The target is a GAF domain-containing protein from Paenibacillus.

Target sequence: MTKEERDVAAVELLKLLLTSTDSDVAALGEAEAETRKLKWLLVEGGASPRTERIRQKMSDGLTGSALRSGRVIKLDSGLADKDFFKLGEAIVLTERLRAAAALPLYPSKHHALVAIIGRRRDESYSAAAMSRADEVGRLLSACWRSDAQ

Starting minibinder sequence: MSYEEQMEELVNEYFPDPEDPVGQFYRRLARKLVKEIKNLKDKKKQEEKFEELKKEFRDKMEDLKEQFPGEDEEELQ

A model of the two together, with the target as the first chain:
Amino acid sequence: MTKEERDVAAVELLKLLLTSTDSDVAALGEAEAETRKLKWLLVEGGASPRTERIRQKMSDGLTGSALRSGRVIKLDSGLADKDFFKLGEAIVLTERLRAAAALPLYPSKHHALVAIIGRRRDESYSAAAMSRADEVGRLLSACWRSDAQ
Amino acid sequence: MSYEEQMEELVNEYFPDPEDPVGQFYRRLARKLVKEIKNLKDKKKQEEKFEELKKEFRDKMEDLKEQFPGEDEEELQ
């Protein structure tokens, strides 16, 4: 799979994430080892041109927690101020997200990716929505495994 | 100045554009947290919590500004 073919497939999978989880934003990020920053490679449903330029700290927010723990991290709707302030993440604030989830992806031992999904409405992700997100996340990981060959 | 006014000035230092969603978020959060701080009965405790709030907001907003590369040039004018 060429890089161009991978990117096309990844965009289609991010669009599937949006519809299958009823999200307003879906984005795929890559951890940059040299800078210890997260770069957003692909963004679907974004409302701000700032979003694609964000260079987040790998240690911060939902995405940092997901990468560090290897677990899906969910930001509940209704955001407790202390928890949200602690997790106040550039993409979440920039896109005005009221609910969000970060899914760590591991296409290879040398690549760390993360997907984020988010809703601008104050409605938490159900377990069913998260199960569908996990399924699409595995397909996203597979795109990078094929390219890494 | 009141707690509310101090927080408004602090947020405006980092996000002066009233249409910036990040600034709007921090202004909204500040109003909520100041209200909670003002419910404390002990004035000394109230002042301590407020100074903690200002430090947390400043630290976080500085951190966020670093994550938006290329935007600082317009604010240096």
């Amino acid at each position: 799979m060429t890089k161009e073919e991978r990117d096309v497939a990844a965009v289609e999978l991010l669009k599937l994430l949006l519809t299958s989880t009823d999200s307003d934003v879906a984005a795929l990020g890559e951890a940059e080892a040299e800078t210890r920053k997260l770069k957003w490679l692909l963004v679907e449903g974004g409302a701000s041109p700032r979003t694609e330029r964000i260079r987040q700290k790998m240690s911060d927010g939902l995405t940092g927690s997901a990468l560090r723990s290897g677990r899906v991290i969910k930001l509940d709707s209704g955001l407790a101020d202390k928890d949200f302030f602690k997790l106040g993440e550039a993409i979440v604030l920039t896109e005005r997200l009221r609910a969000a989830a970060a899914l760590p992806l591991y296409p290879s031992k040398h690549h760390a990716l993360v997907a984020i999904i988010g809703r601008r409405r104050d409605e938490s992700y159900s377990a069913a929505a998260m199960s569908r997100a996990d399924e699409v996340g595995r397909l996203l990981s597979a795109c990078w495994r094929s390219d890494a060959q | 100045m009141s707690y509310e006014e101090q927080m408004e000035e602090l947020v405006n230092e980092y996000f002066p554009d009233p249409e910036d969603p990040v600034g709007q978020f921090y202004r909204r959060l500040a109003r909520k947290l100041v209200k909670e701080i003002k419910n404390l009965k002990d004035k000394k405790k109230q002042e301590e919590k407020f100074e903690e709030l200002k430090k947390e907001f400043r630290d976080k907003m500085e951190d966020l500004k670093e994550q938006f590369p290329g935007e600082d040039e317009e604010e240096l004018q």

Every structure and outcome below reflects how a computational model sees the interface, and none comes from a laboratory measurement.

## Mutant 1

This mutant is built from the starting design, with tyrosine in place of Phe25, valine in place of Lys60 and glutamine in place of Glu71. It is predicted to be a far weaker binder and cannot be placed reliably on the target. Originally, Phe25 rests against the target's Phe84 and Leu93, Lys60 touches its Phe85 and hydrogen-bonds to the Gly88 backbone, and Glu71 pairs with its Arg50 and Arg53. An added hydroxyl, a shorter reach and a lost charge could each contribute. The starting design remains the current lead.

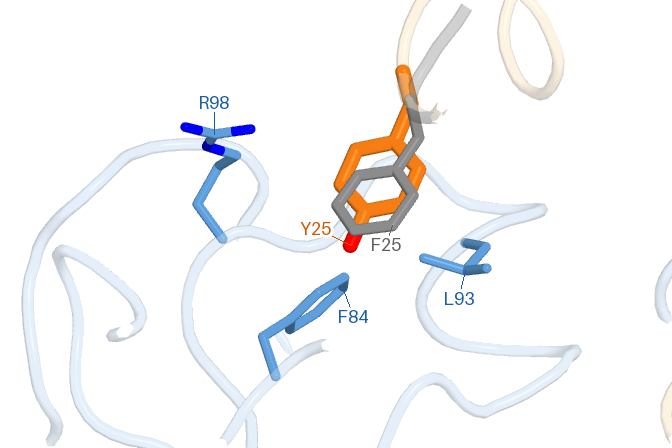
Tyrosine in place of Phe25, overlaid on the earlier pose near target Phe84, Leu93 and Arg98, with the old side chain gray, the new one orange and target residues blue. Only one of the repeated predictions is pictured each time, with dashes for its possible hydrogen bonds; only those that persist from model to model count as bonds in the text.

## Mutant 2

Swapping in arginine for Leu29, threonine for Gln67 and glutamine for Phe68 is expected to weaken binding greatly. The binding geometry is uncertain. In the current lead, Leu29 meets the target's Asp81 and Phe85, Gln67 forms a backbone-to-backbone hydrogen bond with its Arg55, and the loop residue Phe68 covers its Arg50, Ile54 and Ala90. Making two hydrophobic contact residues polar plausibly explains the rejection.

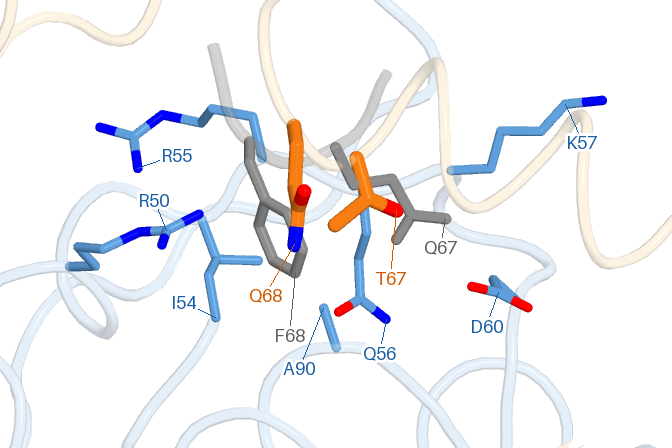
Threonine in place of Gln67 and glutamine in place of Phe68, near target Arg50, Ile54, Arg55, Gln56 and Ala90.

## Mutant 3

Valine in place of Asp20, with histidine in place of Gln67, is predicted to be strongly affinity-reducing. No dependable arrangement emerges, and the mutant is dropped. Valine cannot reproduce the salt bridge from the binder's loop residue Asp20 to the target's Arg50, and a rigid ring may fit differently beside the target's Arg55 and Gln56.

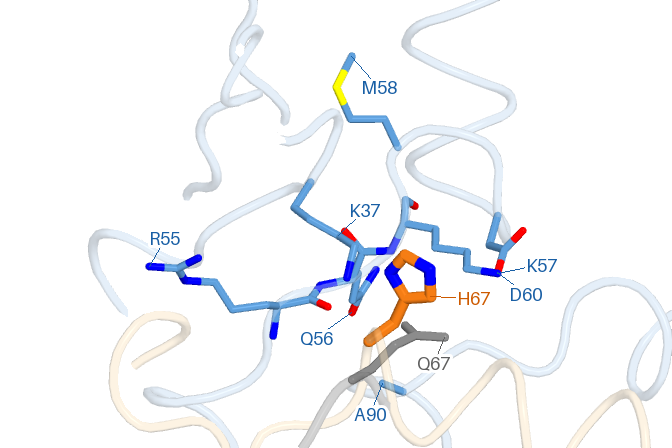
Histidine in place of Gln67, overlaid on the earlier pose near target Arg55, Gln56 and Asp60.

## Mutant 4

The model suggests that histidine in place of Asp63 and aspartate in place of Glu71 leave affinity higher than before. In helix 3, Asp63 forms a salt bridge with the target's Lys57 but lies close to its similarly charged Asp60. Histidine still touches Lys57 and hydrogen-bonds to Asp60, so relief of repulsion is a likely benefit. The shorter Asp71 keeps the bridge to target Arg50 and loses that to Arg53. Binder Val22 and Phe25 also gain contact with target Thr94 and Asp81, respectively. This mutant becomes the current lead.

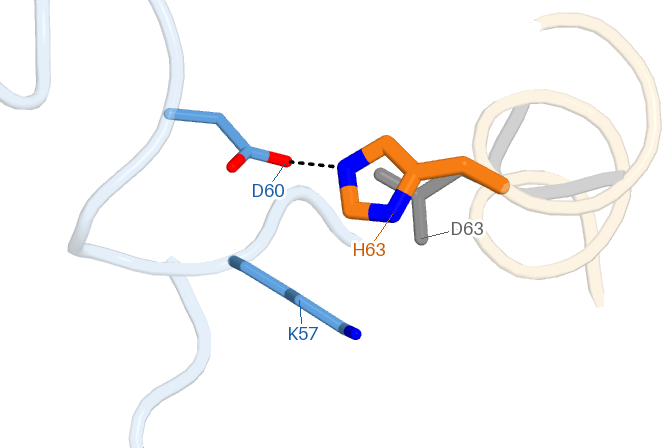
Histidine in place of Asp63, beside target Lys57 and Asp60.

## Mutant 5

Carrying glutamate in place of Val22 and aspartate in place of Gln67, the binder forms a predicted interaction far weaker than that of the current lead. Glu22 gains a salt bridge to target Arg50, but valine's contacts with target Leu93 and Thr94 disappear, as does the binder's Asp20 bridge to Arg50. Asp67 puts a negative charge near target Asp60, where glutamine made a hydrogen bond. Lost packing and new repulsion probably outweigh the gain, and neither substitution is kept.

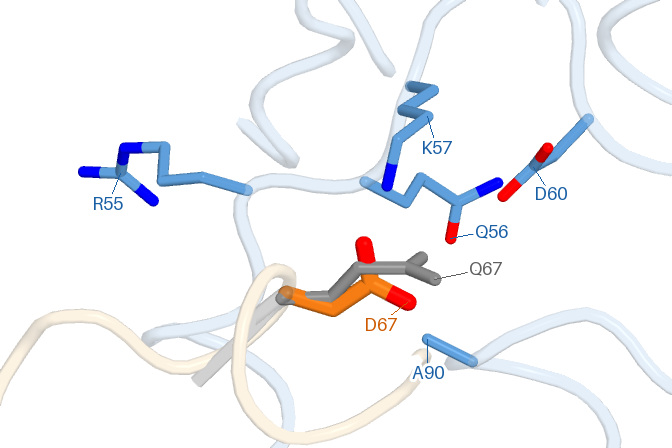
Aspartate in place of Gln67, near target Arg55, Gln56, Asp60 and Ala90.

## Mutant 6

Built from the current lead, this mutant has lysine in place of Pro21 and leucine in place of Phe25. It is computed to be much the weaker binder, with no trustworthy position on the target, and is discarded. Pro21 sits against target Thr94 and Arg96, where lysine could meet charge repulsion. Leucine may be too small to span the target's Asp81, Phe84, Phe85 and Leu93 as Phe25 does.

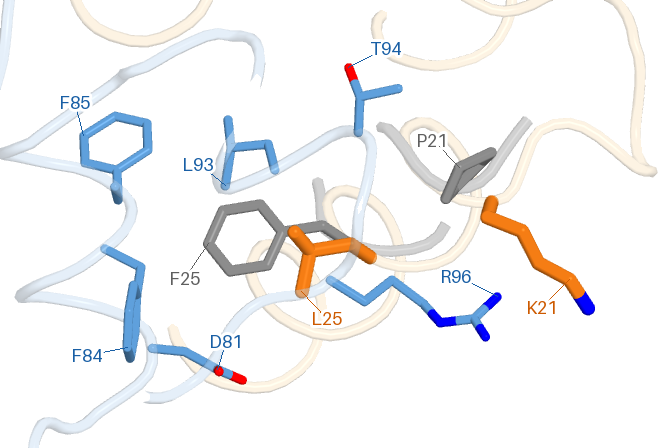
Leucine in place of Phe25 and lysine in place of Pro21, overlaid on the earlier pose near target Phe84, Phe85, Leu93 and Arg96.

## Mutant 7

Introducing tyrosine in place of Leu29, leucine in place of Met61 and asparagine in place of Gln67 is expected to make a stronger binder. In helix 2, Tyr29 retains leucine's contacts with target Asp81 and Phe85 and also reaches Lys82. Asn67 keeps the backbone bond to target Arg55 but loses the hydrogen bond to Asp60, while position 61 has no consistent target contact before or after. The broader tyrosine ring is a plausible contributor, although its effect is not isolated. All three substitutions enter the current lead.

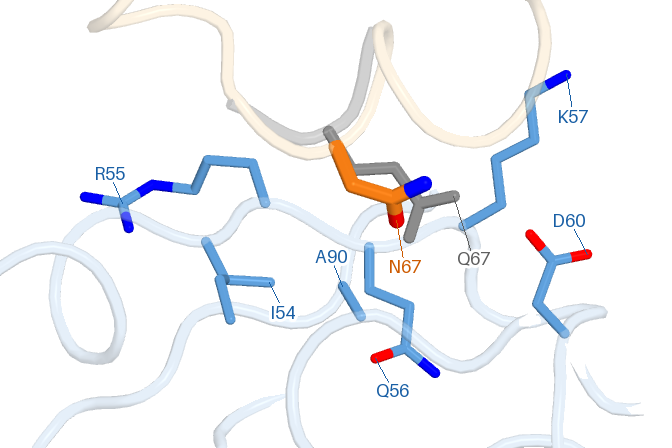
Asparagine in place of Gln67, near target Arg55, Gln56, Asp60 and Ala90.

## Mutant 8

Methionine in place of Phe25, glutamate in place of Lys60 and glutamate in place of Asp71 are together classed as sharply affinity-reducing in the prediction. The complex is poorly defined, and the current lead stands. Methionine lacks the flat ring that meets target Phe84 and Phe85, and glutamate cannot donate the hydrogen bond that Lys60 now makes to the target's Lys86 backbone. Glu71 seems a less likely cause, since the starting design accommodates it.

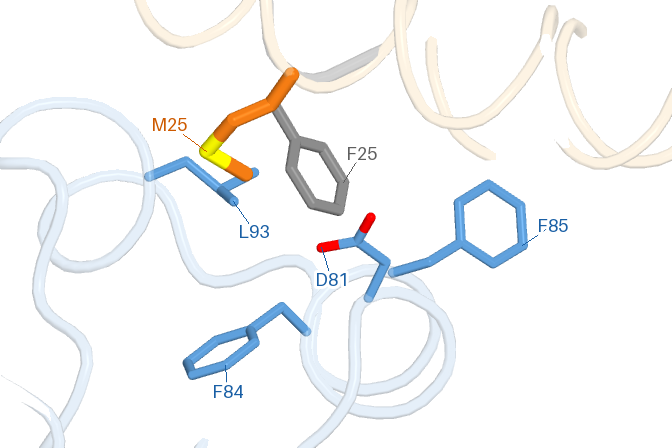
Methionine in place of Phe25, overlaid on the earlier pose near target Asp81, Phe84, Phe85 and Leu93.

## Mutant 9

According to the model, alanine in place of Pro21, isoleucine in place of Phe25 and tyrosine in place of Arg28 leave affinity far lower. The mutant docks without confidence and is set aside. Alanine and isoleucine offer less surface to the target patch running from Phe84 to Arg96, and tyrosine cannot supply the salt bridge from Arg28 to target Asp81. These losses may compound along helix 2.

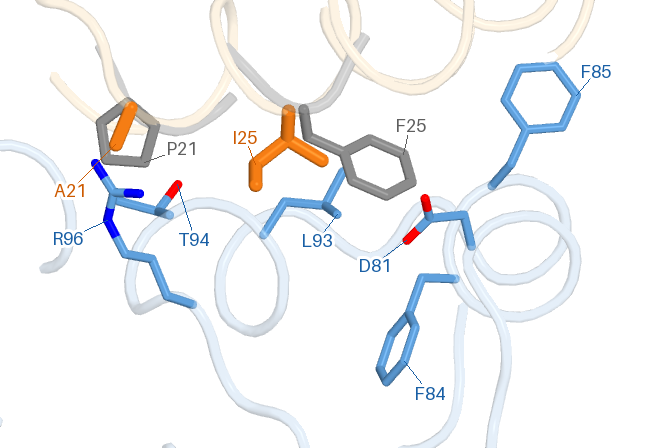
Isoleucine in place of Phe25 and alanine in place of Pro21, overlaid on the earlier pose near target Phe84, Phe85, Leu93 and Arg96.

## Mutant 10

With glutamate in place of Leu33 and methionine in place of Leu64, the modelled interaction is stronger than that of the current lead. Leu64 touches only the target's Ala90, whereas the longer, flexible methionine also reaches Gly88 and Leu93. Binder Tyr26 regains a contact with Leu93 as well. Neither residue at position 33 engages the target steadily, so fuller hydrophobic packing is the likelier explanation. Both substitutions are carried forward.

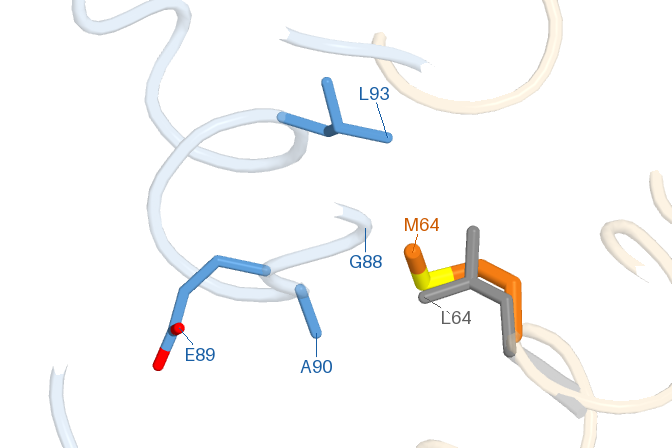
Methionine in place of Leu64, near target Gly88, Ala90 and Leu93.

## Mutant 11

This mutant adds methionine in place of Phe15 and histidine in place of Phe25 to the current lead. It is the weaker binder in the prediction and is not retained. Histidine preserves phenylalanine's partners and adds a hydrogen bond to the target's Phe85 backbone, but its more polar ring may suit this hydrophobic patch less well. Position 15 loses a marginal contact with target Arg50, and binder Met64 no longer reaches target Leu93.

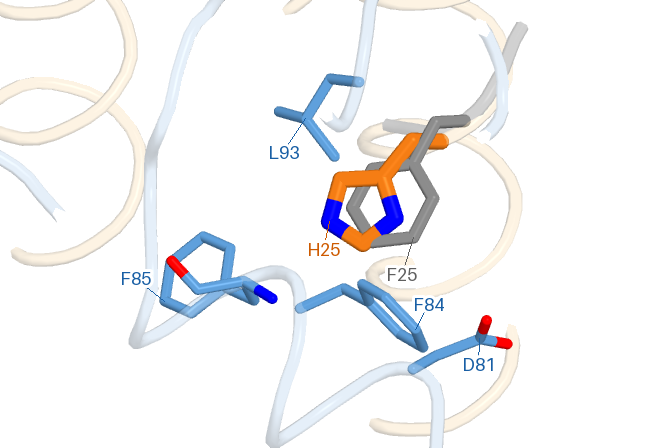
Histidine in place of Phe25, among target Asp81, Phe84, Phe85 and Leu93.

## Mutant 12

Swapping in alanine for Val22, valine for Arg28 and tyrosine for Asn67 is predicted to leave a weaker binder. Ala22 only grazes target Leu93 and Thr94, which valine contacts fully, and Val28 gives up the salt bridge to target Asp81. Binder Met64 again loses Leu93. Tyr67 gains a hydrogen bond to target Asp60, apparently too little to compensate, so the current lead is unchanged.

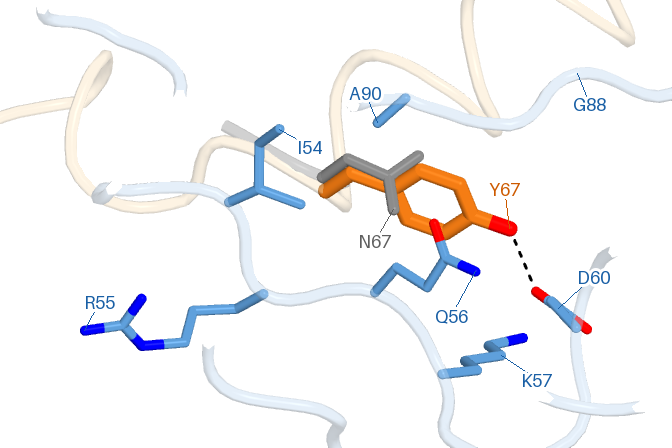
Tyrosine in place of Asn67, near target Arg55, Gln56, Asp60 and Ala90.

## Mutant 13

The computed effect of tyrosine in place of Arg28 and glycine in place of Asn67 is strongly affinity-reducing. Tyr28 trades the salt bridge with target Asp81 for a hydrogen bond and packing. Gly67 keeps the backbone bond to target Arg55 but loses contact with Gln56 and Ala90, and glycine may also loosen helix 3. The backbone bond alone appears insufficient, and the mutant is dropped.

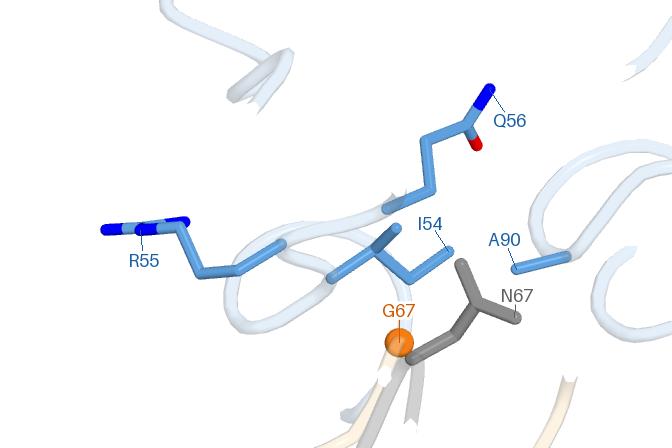
Glycine in place of Asn67, near target Arg55, Gln56 and Ala90.

## Mutant 14

The model indicates that leucine in place of Pro21 and glycine in place of Phe25 leave affinity much lower. It finds no reliable binding mode, and neither substitution is kept. Glycine removes the entire side chain facing target Phe84, Phe85 and Leu93, probably leaving a gap, while leucine changes the shape presented to target Thr94 and Arg96.

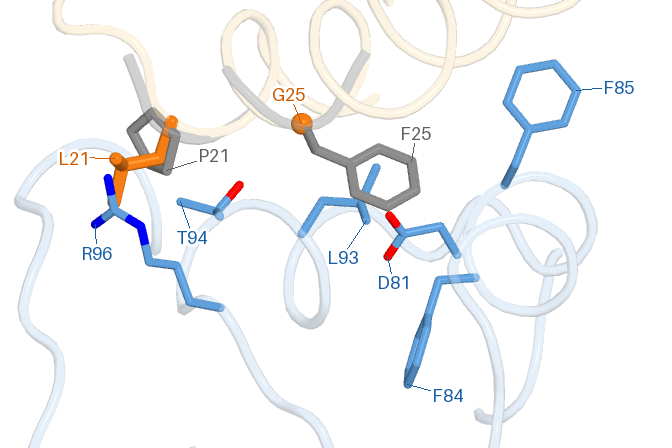
Leucine in place of Pro21 and glycine in place of Phe25, overlaid on the earlier pose near target Phe84, Leu93, Thr94 and Arg96.

## Mutant 15

Carrying leucine in place of Val22, arginine in place of Phe25 and methionine in place of Lys60, the binder is expected to interact far more weakly than the current lead. Arg25 loses target Phe84 and Asp81 and approaches the positively charged Arg96, which also loses its contacts with binder Pro21 and Gln24. Leu22 exchanges target Thr94 for Arg50, and Met60 forfeits the bond to the target's Lys86 backbone. Disruption around Arg96 may account for much of the decline, and the mutant is rejected.

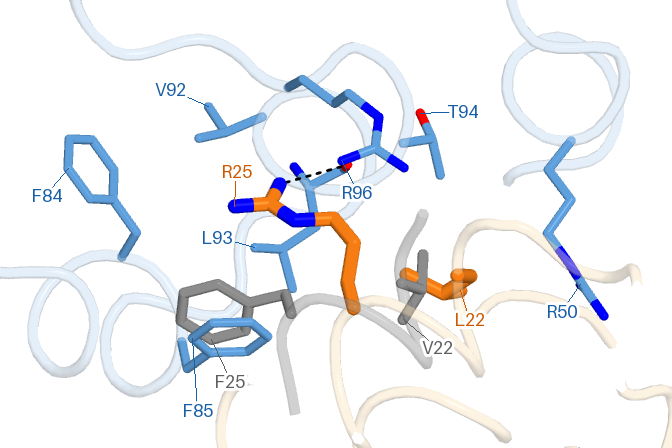
Arginine in place of Phe25 and leucine in place of Val22, near target Arg50, Phe85, Leu93 and Arg96.

## Mutant 16

Derived from the current lead, this mutant has tryptophan in place of both Phe57 and Phe68. It is predicted to bind about equally well. Trp57 meets target Phe85 as phenylalanine does. Trp68 keeps target Arg50, Ile54 and Ala90, adding Arg53 and a hydrogen bond to the Arg50 backbone. Binder Glu56 and Met64 lose target Phe85 and Leu93, respectively, which may offset those gains. The current lead is retained.

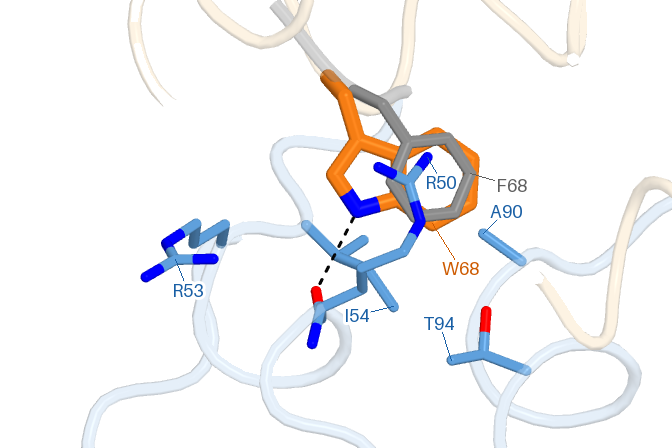
Tryptophan in place of Phe68, near target Arg50, Arg53, Ile54 and Ala90.

## Mutant 17

Introducing tyrosine in place of Asp20, leucine in place of Phe25 and glutamate in place of Arg28 should, by the prediction, leave a far weaker binder. Tyr20 hydrogen-bonds to target Thr94 but sacrifices the salt bridge to Arg50. Leu25 keeps target Phe84 and Leu93 while losing Asp81 and Phe85, and Glu28 turns attraction to Asp81 into repulsion. All three could contribute, and none is kept.

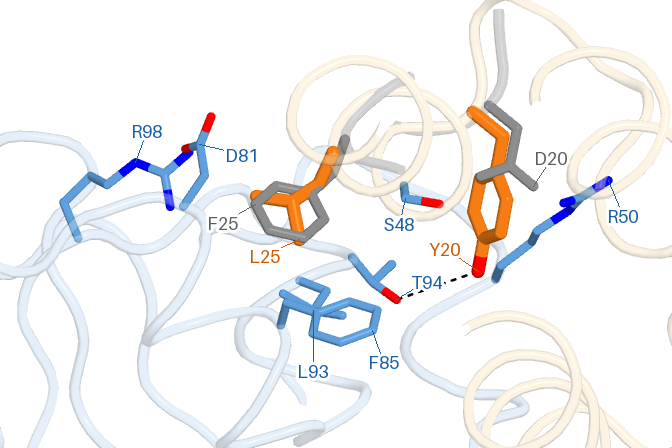
Leucine in place of Phe25 and tyrosine in place of Asp20, near target Arg50, Asp81, Phe85, Leu93 and Thr94.

## Final design and target preferences

The best design is mutant 10, which carries Tyr29, Glu33, Leu61, His63, Met64, Asn67 and Asp71. Its interface is modelled with confidence, and it is predicted to bind far better than the starting design.

Final sequence: MSYEEQMEELVNEYFPDPEDPVGQFYRRYARKEVKEIKNLKDKKKQEEKFEELKKEFRDKLEHMKENFPGDDEEELQ

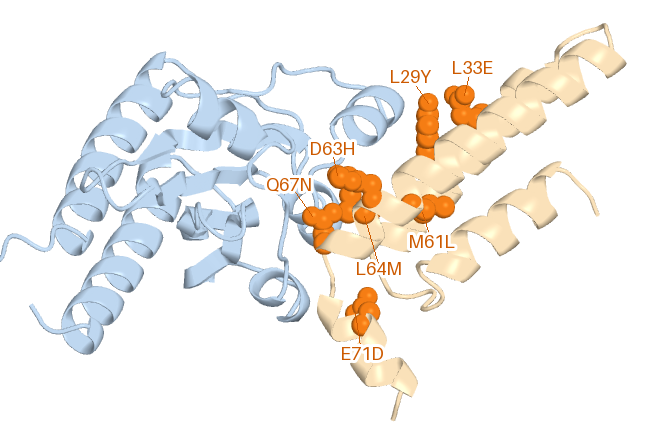
The final complex, with the target pale blue, the binder pale orange and side chains that differ from the start shown as orange spheres.

Because substitutions were always tested in groups, individual preferences are inferences. The predictions favor broad hydrophobic coverage of the target's Phe84, Phe85, Ala90 and Leu93, supplied by the binder's Val22, Phe25, Tyr26, Tyr29, Phe57 and Met64. Every mutant that replaces Phe25 fares worse. Binder Pro21 suits target Thr94 and Arg96, and a large aromatic residue at position 68 suits target Arg50 and Ile54.

Around this core, the predictions favor acidic binder residues at 20 and 71 facing target Arg50, basic residues at 28 and 32 facing target Asp81, and lysine at 60 bonding to the target backbone. Near target Asp60, they favor neutral polar residues such as the binder's His63 and Asn67, the latter holding the backbone bond to target Arg55. They disfavor negative charge near target Asp60 or Asp81, positive charge near Arg96, and smaller or more polar side chains in the hydrophobic core, even when a new hydrogen bond or salt bridge comes in exchange.